The target is a STAS/SEC14 domain-containing protein from Hymenobacteraceae.

Target sequence: MQKKELKKANGDVYFEAERLPDNSYILINWIGTQTLESVVMGGNHVLAMLREKPCIAVINSNQELVGPWDVAVNYLANKWAPAAHALGLKYFAHIISPGIFGQRSFEQFEKSVLVPLTVKQFEGKPEAERWLSEQESINTL

Starting binder: NLKFDSPEEEIQFAIELAKSVFRGPVSGPGRDEYLALSDEEFAAAVAERLKQLVDFSPEAIAKAKVAIEQEIREYKASQ

Predicted structure:
């Protein structure tokens, strides 16, 4: 499956997701401002991808995200993360937002996750990829 | 798929999601088109959208619909 884009009614893309060819991770990119509905839409799509073919890891990028997403923290931590973990997700590599409000939202998310999902933040994709490579080689059984 | 700790938690989440939809639908007709519907039709459209987003219990859908009907009435009265 190629890159999936979700668009607002005005045509603006707010979410992208793409499974890497070797299925080593799913790349998720959030663009612009988000609402609870938009996050639920994107979260549902990632869960559908995990149901179609399990994947151990995601790289979740907020690099293009604008503003806070506190409204969605409860959904992501208490609903999405347990569902994703049940489908086989183990690693959640987060690329930080440039804005302080988005960074604060991630801190709330990280503290709220109760399933054994390993969550870590990074400045960019190369660091996240390196970390996942290290985790996956340790857990190959 | 989604697990709720109690019916009250599920109802509250459904209400919050309904408010997100009411305040600015991500997809479908714009808010002006929804506001042209009767209050009941608008609330029903929001309820249908919720069913597409999350597998809510019928009670959670019904409670969210009631909450949104009230918000729609208050918004229109303030115009």
């Amino acid at each position: 499956m190629q890159k999936k884009e979700l668009k607002k009614a005005n045509g603006d893309v707010y979410f992208e997701a793409e499974r890497l060819p070797d299925n080593s991770y799913i790349l998720i990119n959030w663009i612009g401002t988000q609402t609870l509905e938009s996050v639920v839409m994107g979260g549902n799509h990632v869960l559908a991808m995990l149901r179609e073919k399990p994947c151990i890891a995601v790289i979740n990028s907020n690099q293009e995200l604008v503003g806070p997403w506190d409204v969605a923290v409860n959904y992501l931590a208490n609903k999405w993360a347990p569902a994703a973990h049940a489908l086989g997700l183990k690693y959640f590599a987060h690329i930080i937002s440039p804005g302080i409000f988005g960074q604060r939202s991630f801190e709330q998310f990280e503290k709220s996750v109760l399933v054994p999902l390993t969550v870590k933040q990074f400045e960019g994709k190369p660091e996240a990829e390196r970390w996942l490579s290290e985790q996956e080689s340790i857990n190959t059984l | 798929n989604l697990k709720f700790d109690s019916p009250e938690e599920e109802i509250q989440f459904a209400i919050e999601l309904a408010k997100s939809v009411f305040r600015g639908p991500v997809s479908g007709p714009g808010r002006d088109e929804y506001l042209a519907l009767s209050d009941e039709e608008f609330a029903a459209a929001v309820a249908e959208r919720l069913k597409q987003l999350v597998d809510f219990s019928p009670e959670a859908i019904a409670k969210a619909k009631v909450a949104i009907e009230q918000e729609i009435r208050e918004y229109k009265a303030s115009q």

All structures and changes in binding described here are computed predictions, with no measurements behind them.

The first mutant carries Glu16Met, Leu17Met, Val26Ala and Arg49Lys. In the starting binder, helix 1's Glu16 grazes target Leu36, Leu17 lies against target Leu36 and Glu37, and helix 3's Arg49 forms a salt bridge with that glutamate. Loop residue Val26 rests on target Tyr14, Glu37 and Ser38, its backbone hydrogen-bonding to Ala9 and Glu37. Predicted binding is much weaker, with no reliable placement of the binder. Alanine probably underfills the loop's site, though any of the edits could contribute. The start remains the baseline.

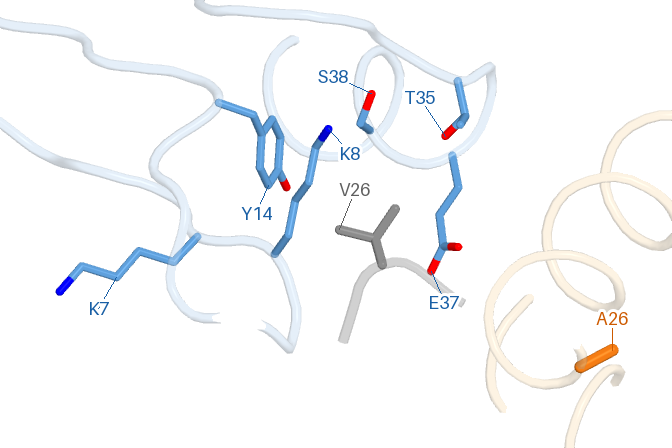
Val26Ala on the starting pose near target Tyr14, Glu37 and Ser38, with the old side chain gray, the new one orange and target residues blue. These views use one predicted model apiece and draw its polar contacts as dashes; only those that persist from model to model count as bonds in the text.

Next come Phe4Asn, Glu16Lys and Val26Ile. Phe4, in the N-terminal loop, leans on target Lys79, while Glu16 and Val26 sit as just described. Predicted binding is stronger, and this becomes the baseline. Ile26 keeps valine's packing partners and adds target Lys8, although the backbone hydrogen bonds drop out. Asn4 makes no steady contact, and Lys16 only grazes target Leu36. Target Lys79 switches its salt bridge from binder Glu9 to Asp5 and also meets binder Phe13. Isoleucine's extra carbon may fill the site better, but its effect isn't isolated.

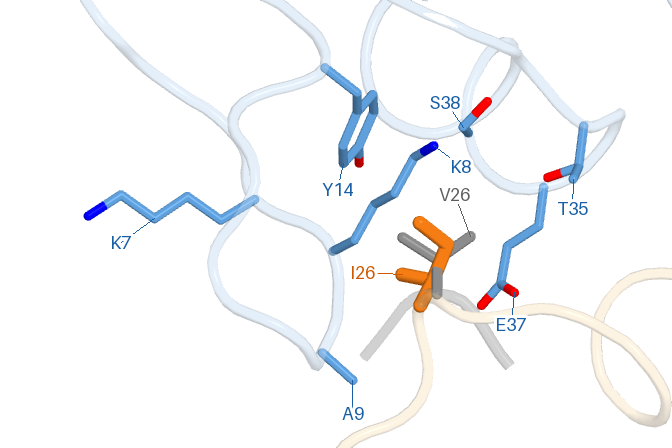
Val26Ile among target Lys8, Tyr14, Glu37 and Ser38.

Ser20Ala, Ile26Phe and Leu53Ile follow. Helix 1's Ser20 hydrogen-bonds to the backbone of target Glu37, which Ile26 also touches. Helix 3's Leu53 covers target Val40 and Met41, with a backbone hydrogen bond to Asn44. These edits are predicted to impair binding severely. Ile53 keeps those contacts, but Ala20 cannot make serine's hydrogen bond, and Phe26 only brushes target Ala9. The missing hydroxyl and an oversized ring are the likeliest causes.

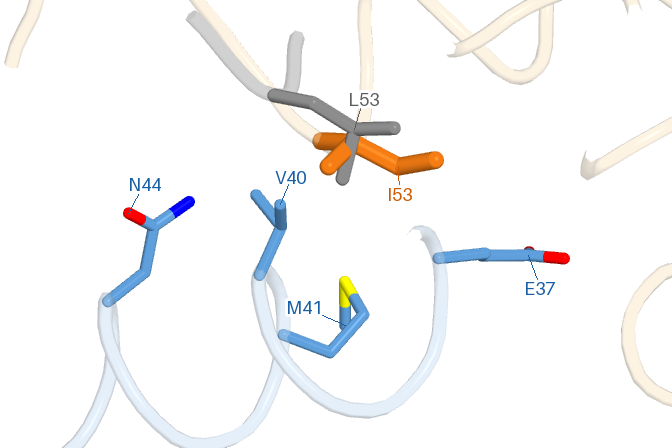
Leu53Ile beside target Glu37, Val40, Met41 and Asn44.

Another mutant combines Phe13Arg, Lys16Ala, Pro25Ser and Arg49Gln. Helix 1's Phe13 nestles against target Leu36, Tyr75 and Lys79, and Arg49 pairs with target Glu37. Lys16 skims target Leu36, and loop residue Pro25 skims target Lys8 and Thr35. Predicted binding is far weaker, and no trustworthy complex emerges. Arg13 would put a positive charge on a largely nonpolar patch beside a lysine, while Gln49 gives up a charge pair, so both are plausible causes.

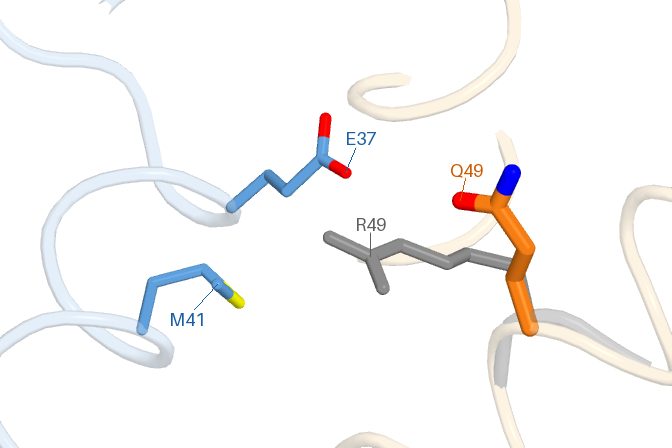
Arg49Gln overlaid on the baseline pose, with target Glu37 and Met41.

Now take Val21Ile, Ile26Val, Gly28Ala and Leu53Gln. Helix 1's Val21 touches target Glu37, Ile26 spans target Lys8, Tyr14, Glu37 and Ser38, loop residue Gly28 brushes target Ala9, and Leu53 covers target Val40 and Met41. The result is much weaker predicted binding, with the binder's position uncertain. Valine at 26 served in the starting design, so a polar glutamine on the hydrophobic patch looks more suspect.

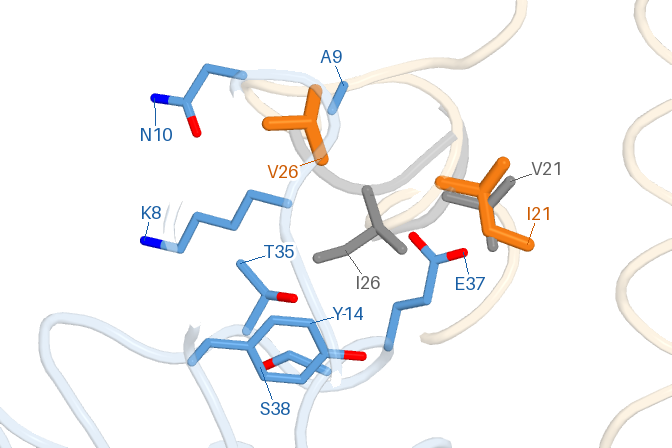
Ile26Val and Val21Ile on the baseline pose, near target Tyr14, Thr35 and Glu37.

Asp5Thr, Phe13Tyr, Ile26Tyr and Arg49Trp are tried together. Asp5 and Arg49 form salt bridges with target Lys79 and Glu37 respectively, while Phe13 lies by target Tyr75 and Ile26 by target Tyr14. The set is predicted to impair binding greatly. No dependable contacts can be read, but removing charge pairs while crowding in larger aromatics could explain it.

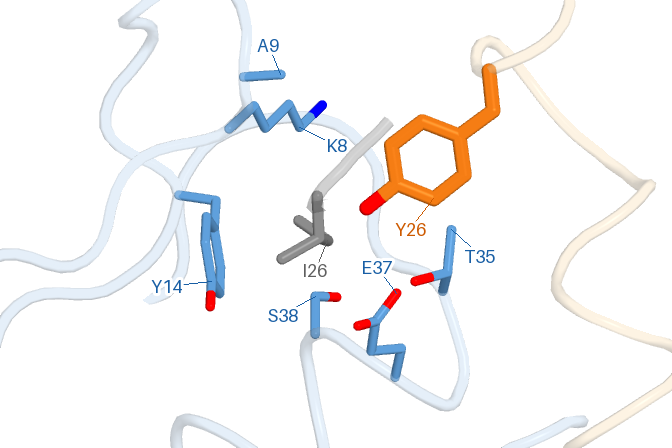
Ile26Tyr superimposed on the baseline pose, with target Lys8, Tyr14 and Glu37.

The next edits are Phe13Met, Leu17Ala, Ser20Lys and Pro25Val. Phe13 and Leu17 share target Leu36, Ser20 bonds to the backbone of target Glu37, and Pro25 lightly meets target Lys8 and Thr35. Predicted binding is far weaker, leaving the complex unresolved. Helix 1 probably loses close nonpolar packing, and lysine seems too long to reproduce serine's hydrogen bond.

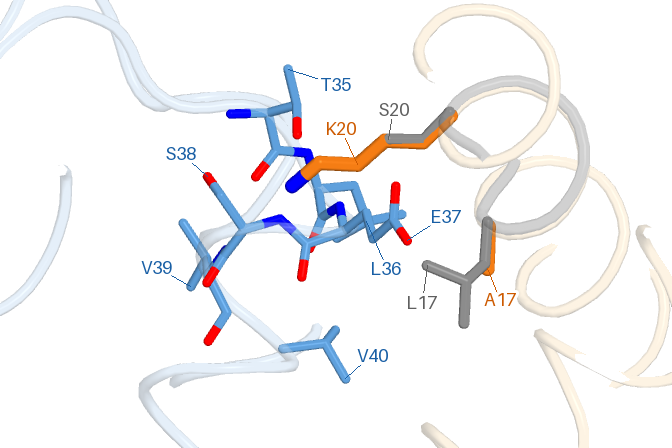
Ser20Lys and Leu17Ala on the baseline pose, facing target Leu36, Glu37 and Val40.

Leu2Ala, Lys3Asp and Asp5Phe change the N-terminal loop, alongside Ala47Val in helix 3. Leu2 grazes target Lys79 and Asp5 pairs with it, while Lys3 and Ala47 have no steady partner. This mutant is predicted to improve binding and becomes the baseline. Asp3 takes over the salt bridge, and Phe5 settles against target Asn74, Asn78 and Lys79. Binder Asn4 gains a backbone-to-backbone hydrogen bond with target Asn78, and Phe13 reaches target Val40. Ala2 just brushes target Pro82, and Val47 makes no lasting contact. Moving the acid apparently preserves the charge pair while freeing position 5 for a ring that adds packing.

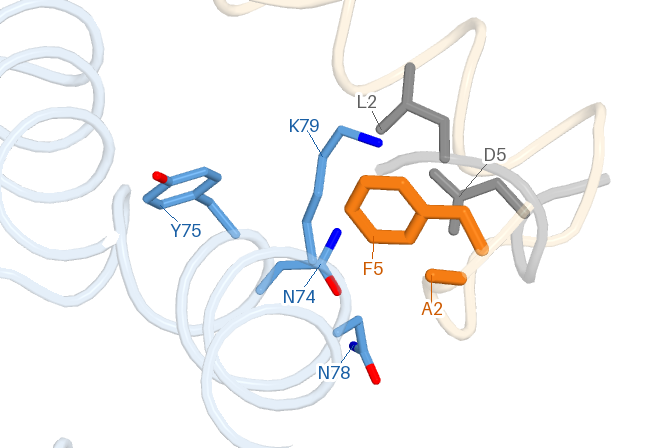
Asp5Phe and Leu2Ala with target Asn74, Tyr75, Asn78 and Lys79.

Gly24Ser and Gly28Ser, in the loop around Ile26, come with Phe42Leu in helix 3 and Ala67Lys in helix 4. None of the old residues holds a steady target contact. Predicted binding is stronger, so these edits join the baseline. Ser24 lightly touches target Thr35 and Glu37, Ser28 grazes target Ala9, and the others still have no partner. The contacts don't explain the gain, though replacing glycines might steady the loop.

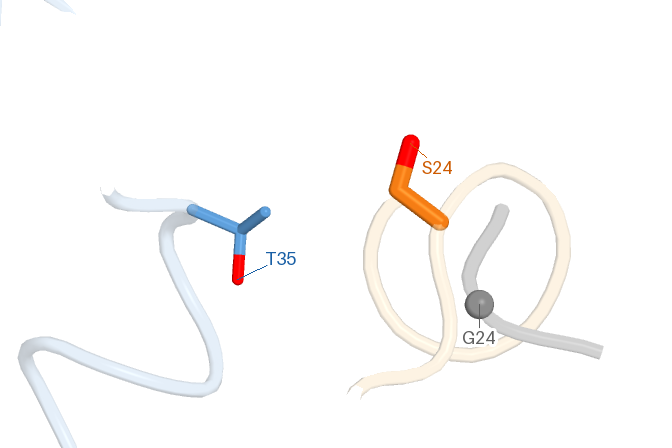
Gly24Ser near target Thr35, with the previous binder laid onto the new pose.

Then come Leu17Tyr, Ile26Met and Leu53Lys. In this baseline, Leu17 contacts target Leu36 and Glu37, and Leu53 contacts target Glu37, Val40 and Met41. Ile26 rests on target Tyr14, Glu37 and Ser38, with the backbone hydrogen bonds to Ala9 and Glu37 present again. Much weaker binding is predicted, without a credible docked arrangement. Tyrosine may be too bulky, methionine too flexible, and lysine costly to bury against nonpolar residues.

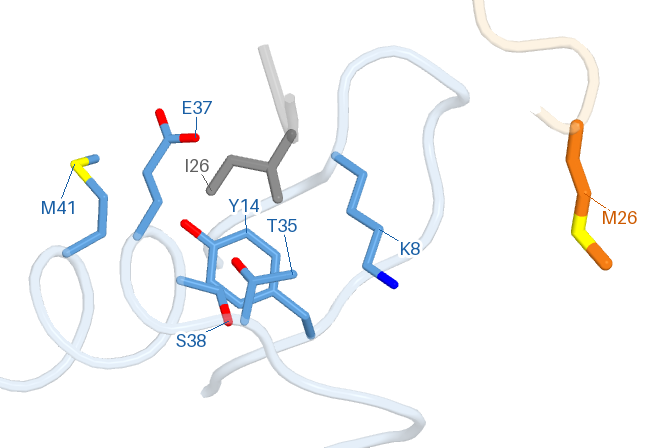
Ile26Met overlaid on the baseline pose, among target Tyr14, Glu37 and Ser38.

Consider Asn4Tyr, Phe5Leu, Phe13Leu and Leu53Phe. Asn4 and Phe5 both engage target Asn78, while Phe13 and Leu53 both reach target Val40. The combination is predicted to impair binding sharply, and its geometry is uncertain. The edits at 5, 13 and 53 all keep a hydrophobic side chain, which suggests that shape matters too, although Tyr4 could also contribute.

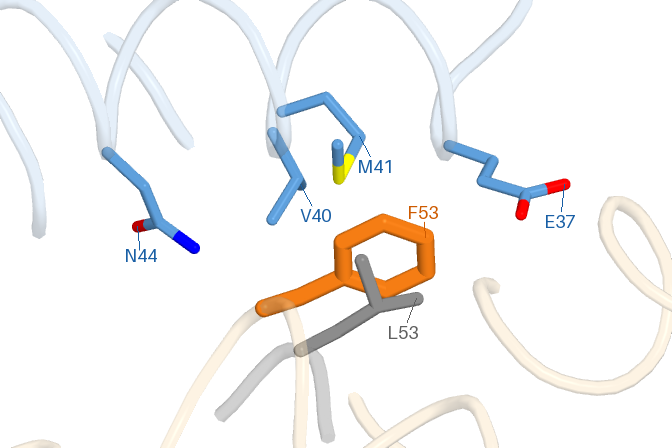
Leu53Phe on the baseline pose, against target Val40, Met41 and Asn44.

The following mutant has Asn4Phe, Phe5Asp, Lys16Ala and Val21Ile. Asn4 hydrogen-bonds to target Asn78, Phe5 lies along target Asn74, Asn78 and Lys79, Lys16 skims target Leu36, and Val21 meets target Glu37. Predicted binding is essentially unchanged, and the baseline stays. Phe4 now leans on target Lys79, Asp5 has no steady partner, and binder Asp3 loses its salt bridge. Ala16 and Ile21 touch what their predecessors did. The lost contacts cost surprisingly little, perhaps because the relocated ring or the larger Ile21 compensates.

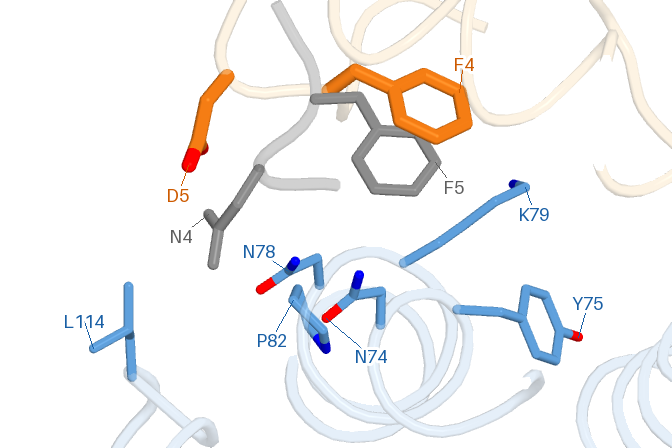
Phe5Asp and Asn4Phe beside target Asn74, Asn78, Lys79 and Pro82.

Lys16Ile, Ile26Leu, Arg49Tyr and Val54Ala go in next. Lys16 grazes target Leu36, loop residue Val54 grazes target Val40 and Lys79, and Ile26 and Arg49 both engage target Glu37. Predicted binding weakens drastically, and the binder cannot be placed with confidence. Losing the arginine's salt bridge is a likely cause, and leucine's different branching may suit the loop poorly.

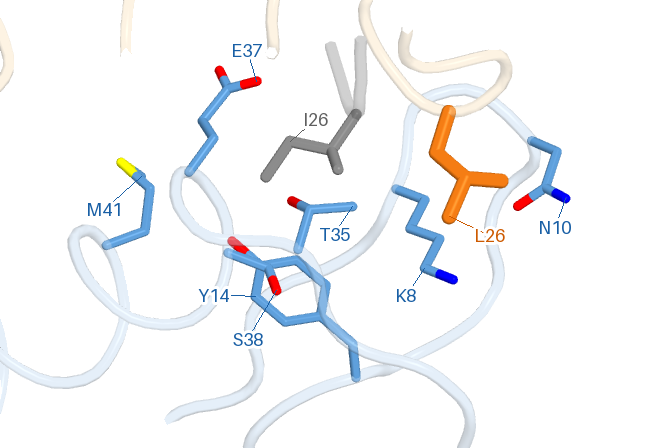
Ile26Leu superimposed on the baseline pose, near target Tyr14, Glu37 and Ser38.

Ala2Phe, Phe5Val, Leu17Tyr and Ser28Val form another set. Ala2 brushes target Pro82, Ala83 and Ala86, and Ser28 brushes target Ala9. Phe5 sits by target Asn78, and Leu17 against target Leu36 and Glu37. The edits are predicted to impair binding heavily, with no reliable complex to inspect. Both mutants carrying Tyr17 fare badly, consistent with limited room there, though neither isolates it.

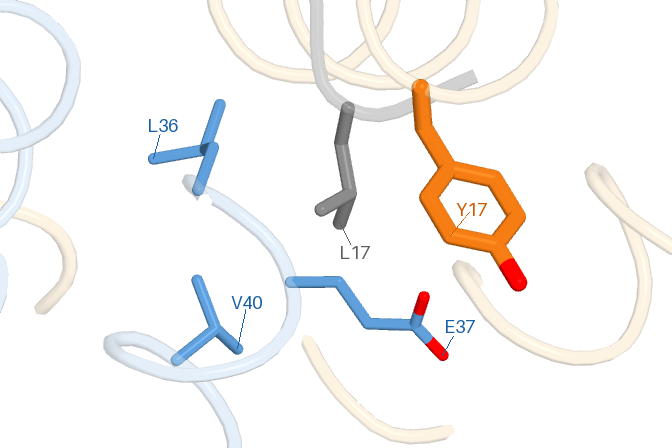
Leu17Tyr on the baseline pose, facing target Leu36, Glu37 and Val40.

With Asp3Asn, Phe5Asp, Leu17Pro and Leu53Met, the first pair of old residues contacts target Lys79, and both leucines contact target Glu37. Predicted binding is much weaker, and the arrangement is unclear. Proline lacks the backbone NH that a helix needs, so a distorted helix 1 is a reasonable guess. Asp5 is less suspect, having been tolerated before.

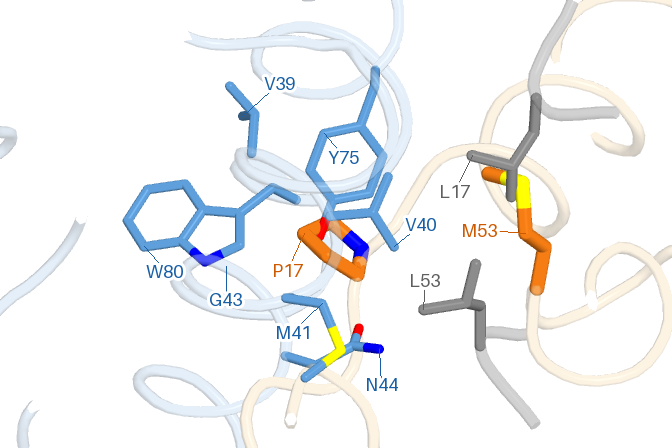
Leu53Met and Leu17Pro overlaid on the baseline pose, with target Val40, Met41, Asn44 and Tyr75.

A further mutant brings Phe13Tyr, Lys16Arg, Leu17Ala and Ile26Ala. Phe13 contacts target Leu36, Val40, Tyr75 and Lys79, Lys16 skims that leucine, and Leu17 and Ile26 both lie against target Glu37. Far weaker binding is predicted, and no convincing complex forms. The alanines probably leave gaps, and tyrosine's hydroxyl may be awkward to bury.

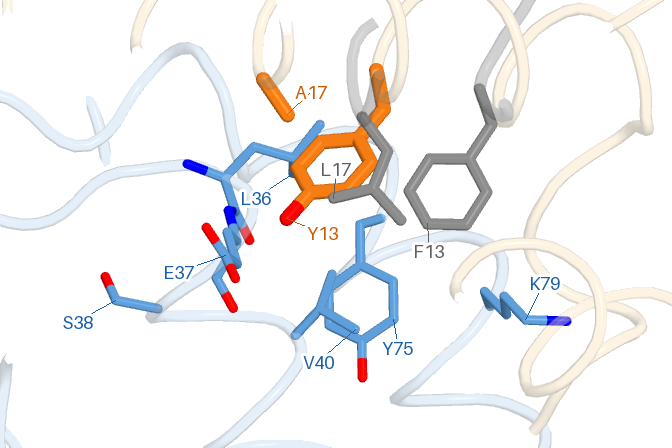
Phe13Tyr and Leu17Ala on the baseline pose, near target Leu36, Val40, Tyr75 and Lys79.

The best design overall is the baseline established by Gly24Ser, Gly28Ser, Phe42Leu and Ala67Lys. It also carries Leu2Ala, Lys3Asp, Phe4Asn, Asp5Phe, Glu16Lys, Val26Ile and Ala47Val, and its predicted binding is much stronger than the start's, with a confidently modelled interface.

Final binder: NADNFSPEEEIQFAIKLAKSVFRSPISSPGRDEYLALSDEELAAAVVERLKQLVDFSPEAIAKAKVKIEQEIREYKASQ

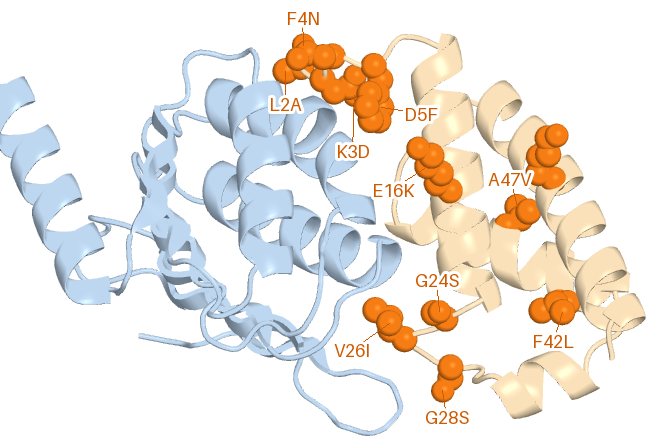
The whole final complex, with the target pale blue, the binder pale orange and side chains that differ from the start as orange spheres.

Because the edits come in groups, preferences at single positions are inferences. The predictions favor a binder that surrounds target Glu37, with Arg49 for its charge, a small hydroxyl at 20 for its backbone, and aliphatic side chains at 17, 21 and 26. Binder position 26 appears to want a beta-branched residue, isoleucine in the best design. The target's nonpolar surface at Leu36, Val40, Met41 and Tyr75 is well served by Phe13, Leu17 and Leu53. Around target Asn78 and Lys79, the favored arrangement is an acid at 3, a backbone hydrogen bond from 4 and an aromatic ring at 5, although this loop accepts alternatives, as does position 16.

The predictions disfavor designs that give up Arg49 or Ser20, put charged or polar groups at 13 or 53, place proline in helix 1, or swap the side chains at 17 and 26 for alanine or a bulky ring.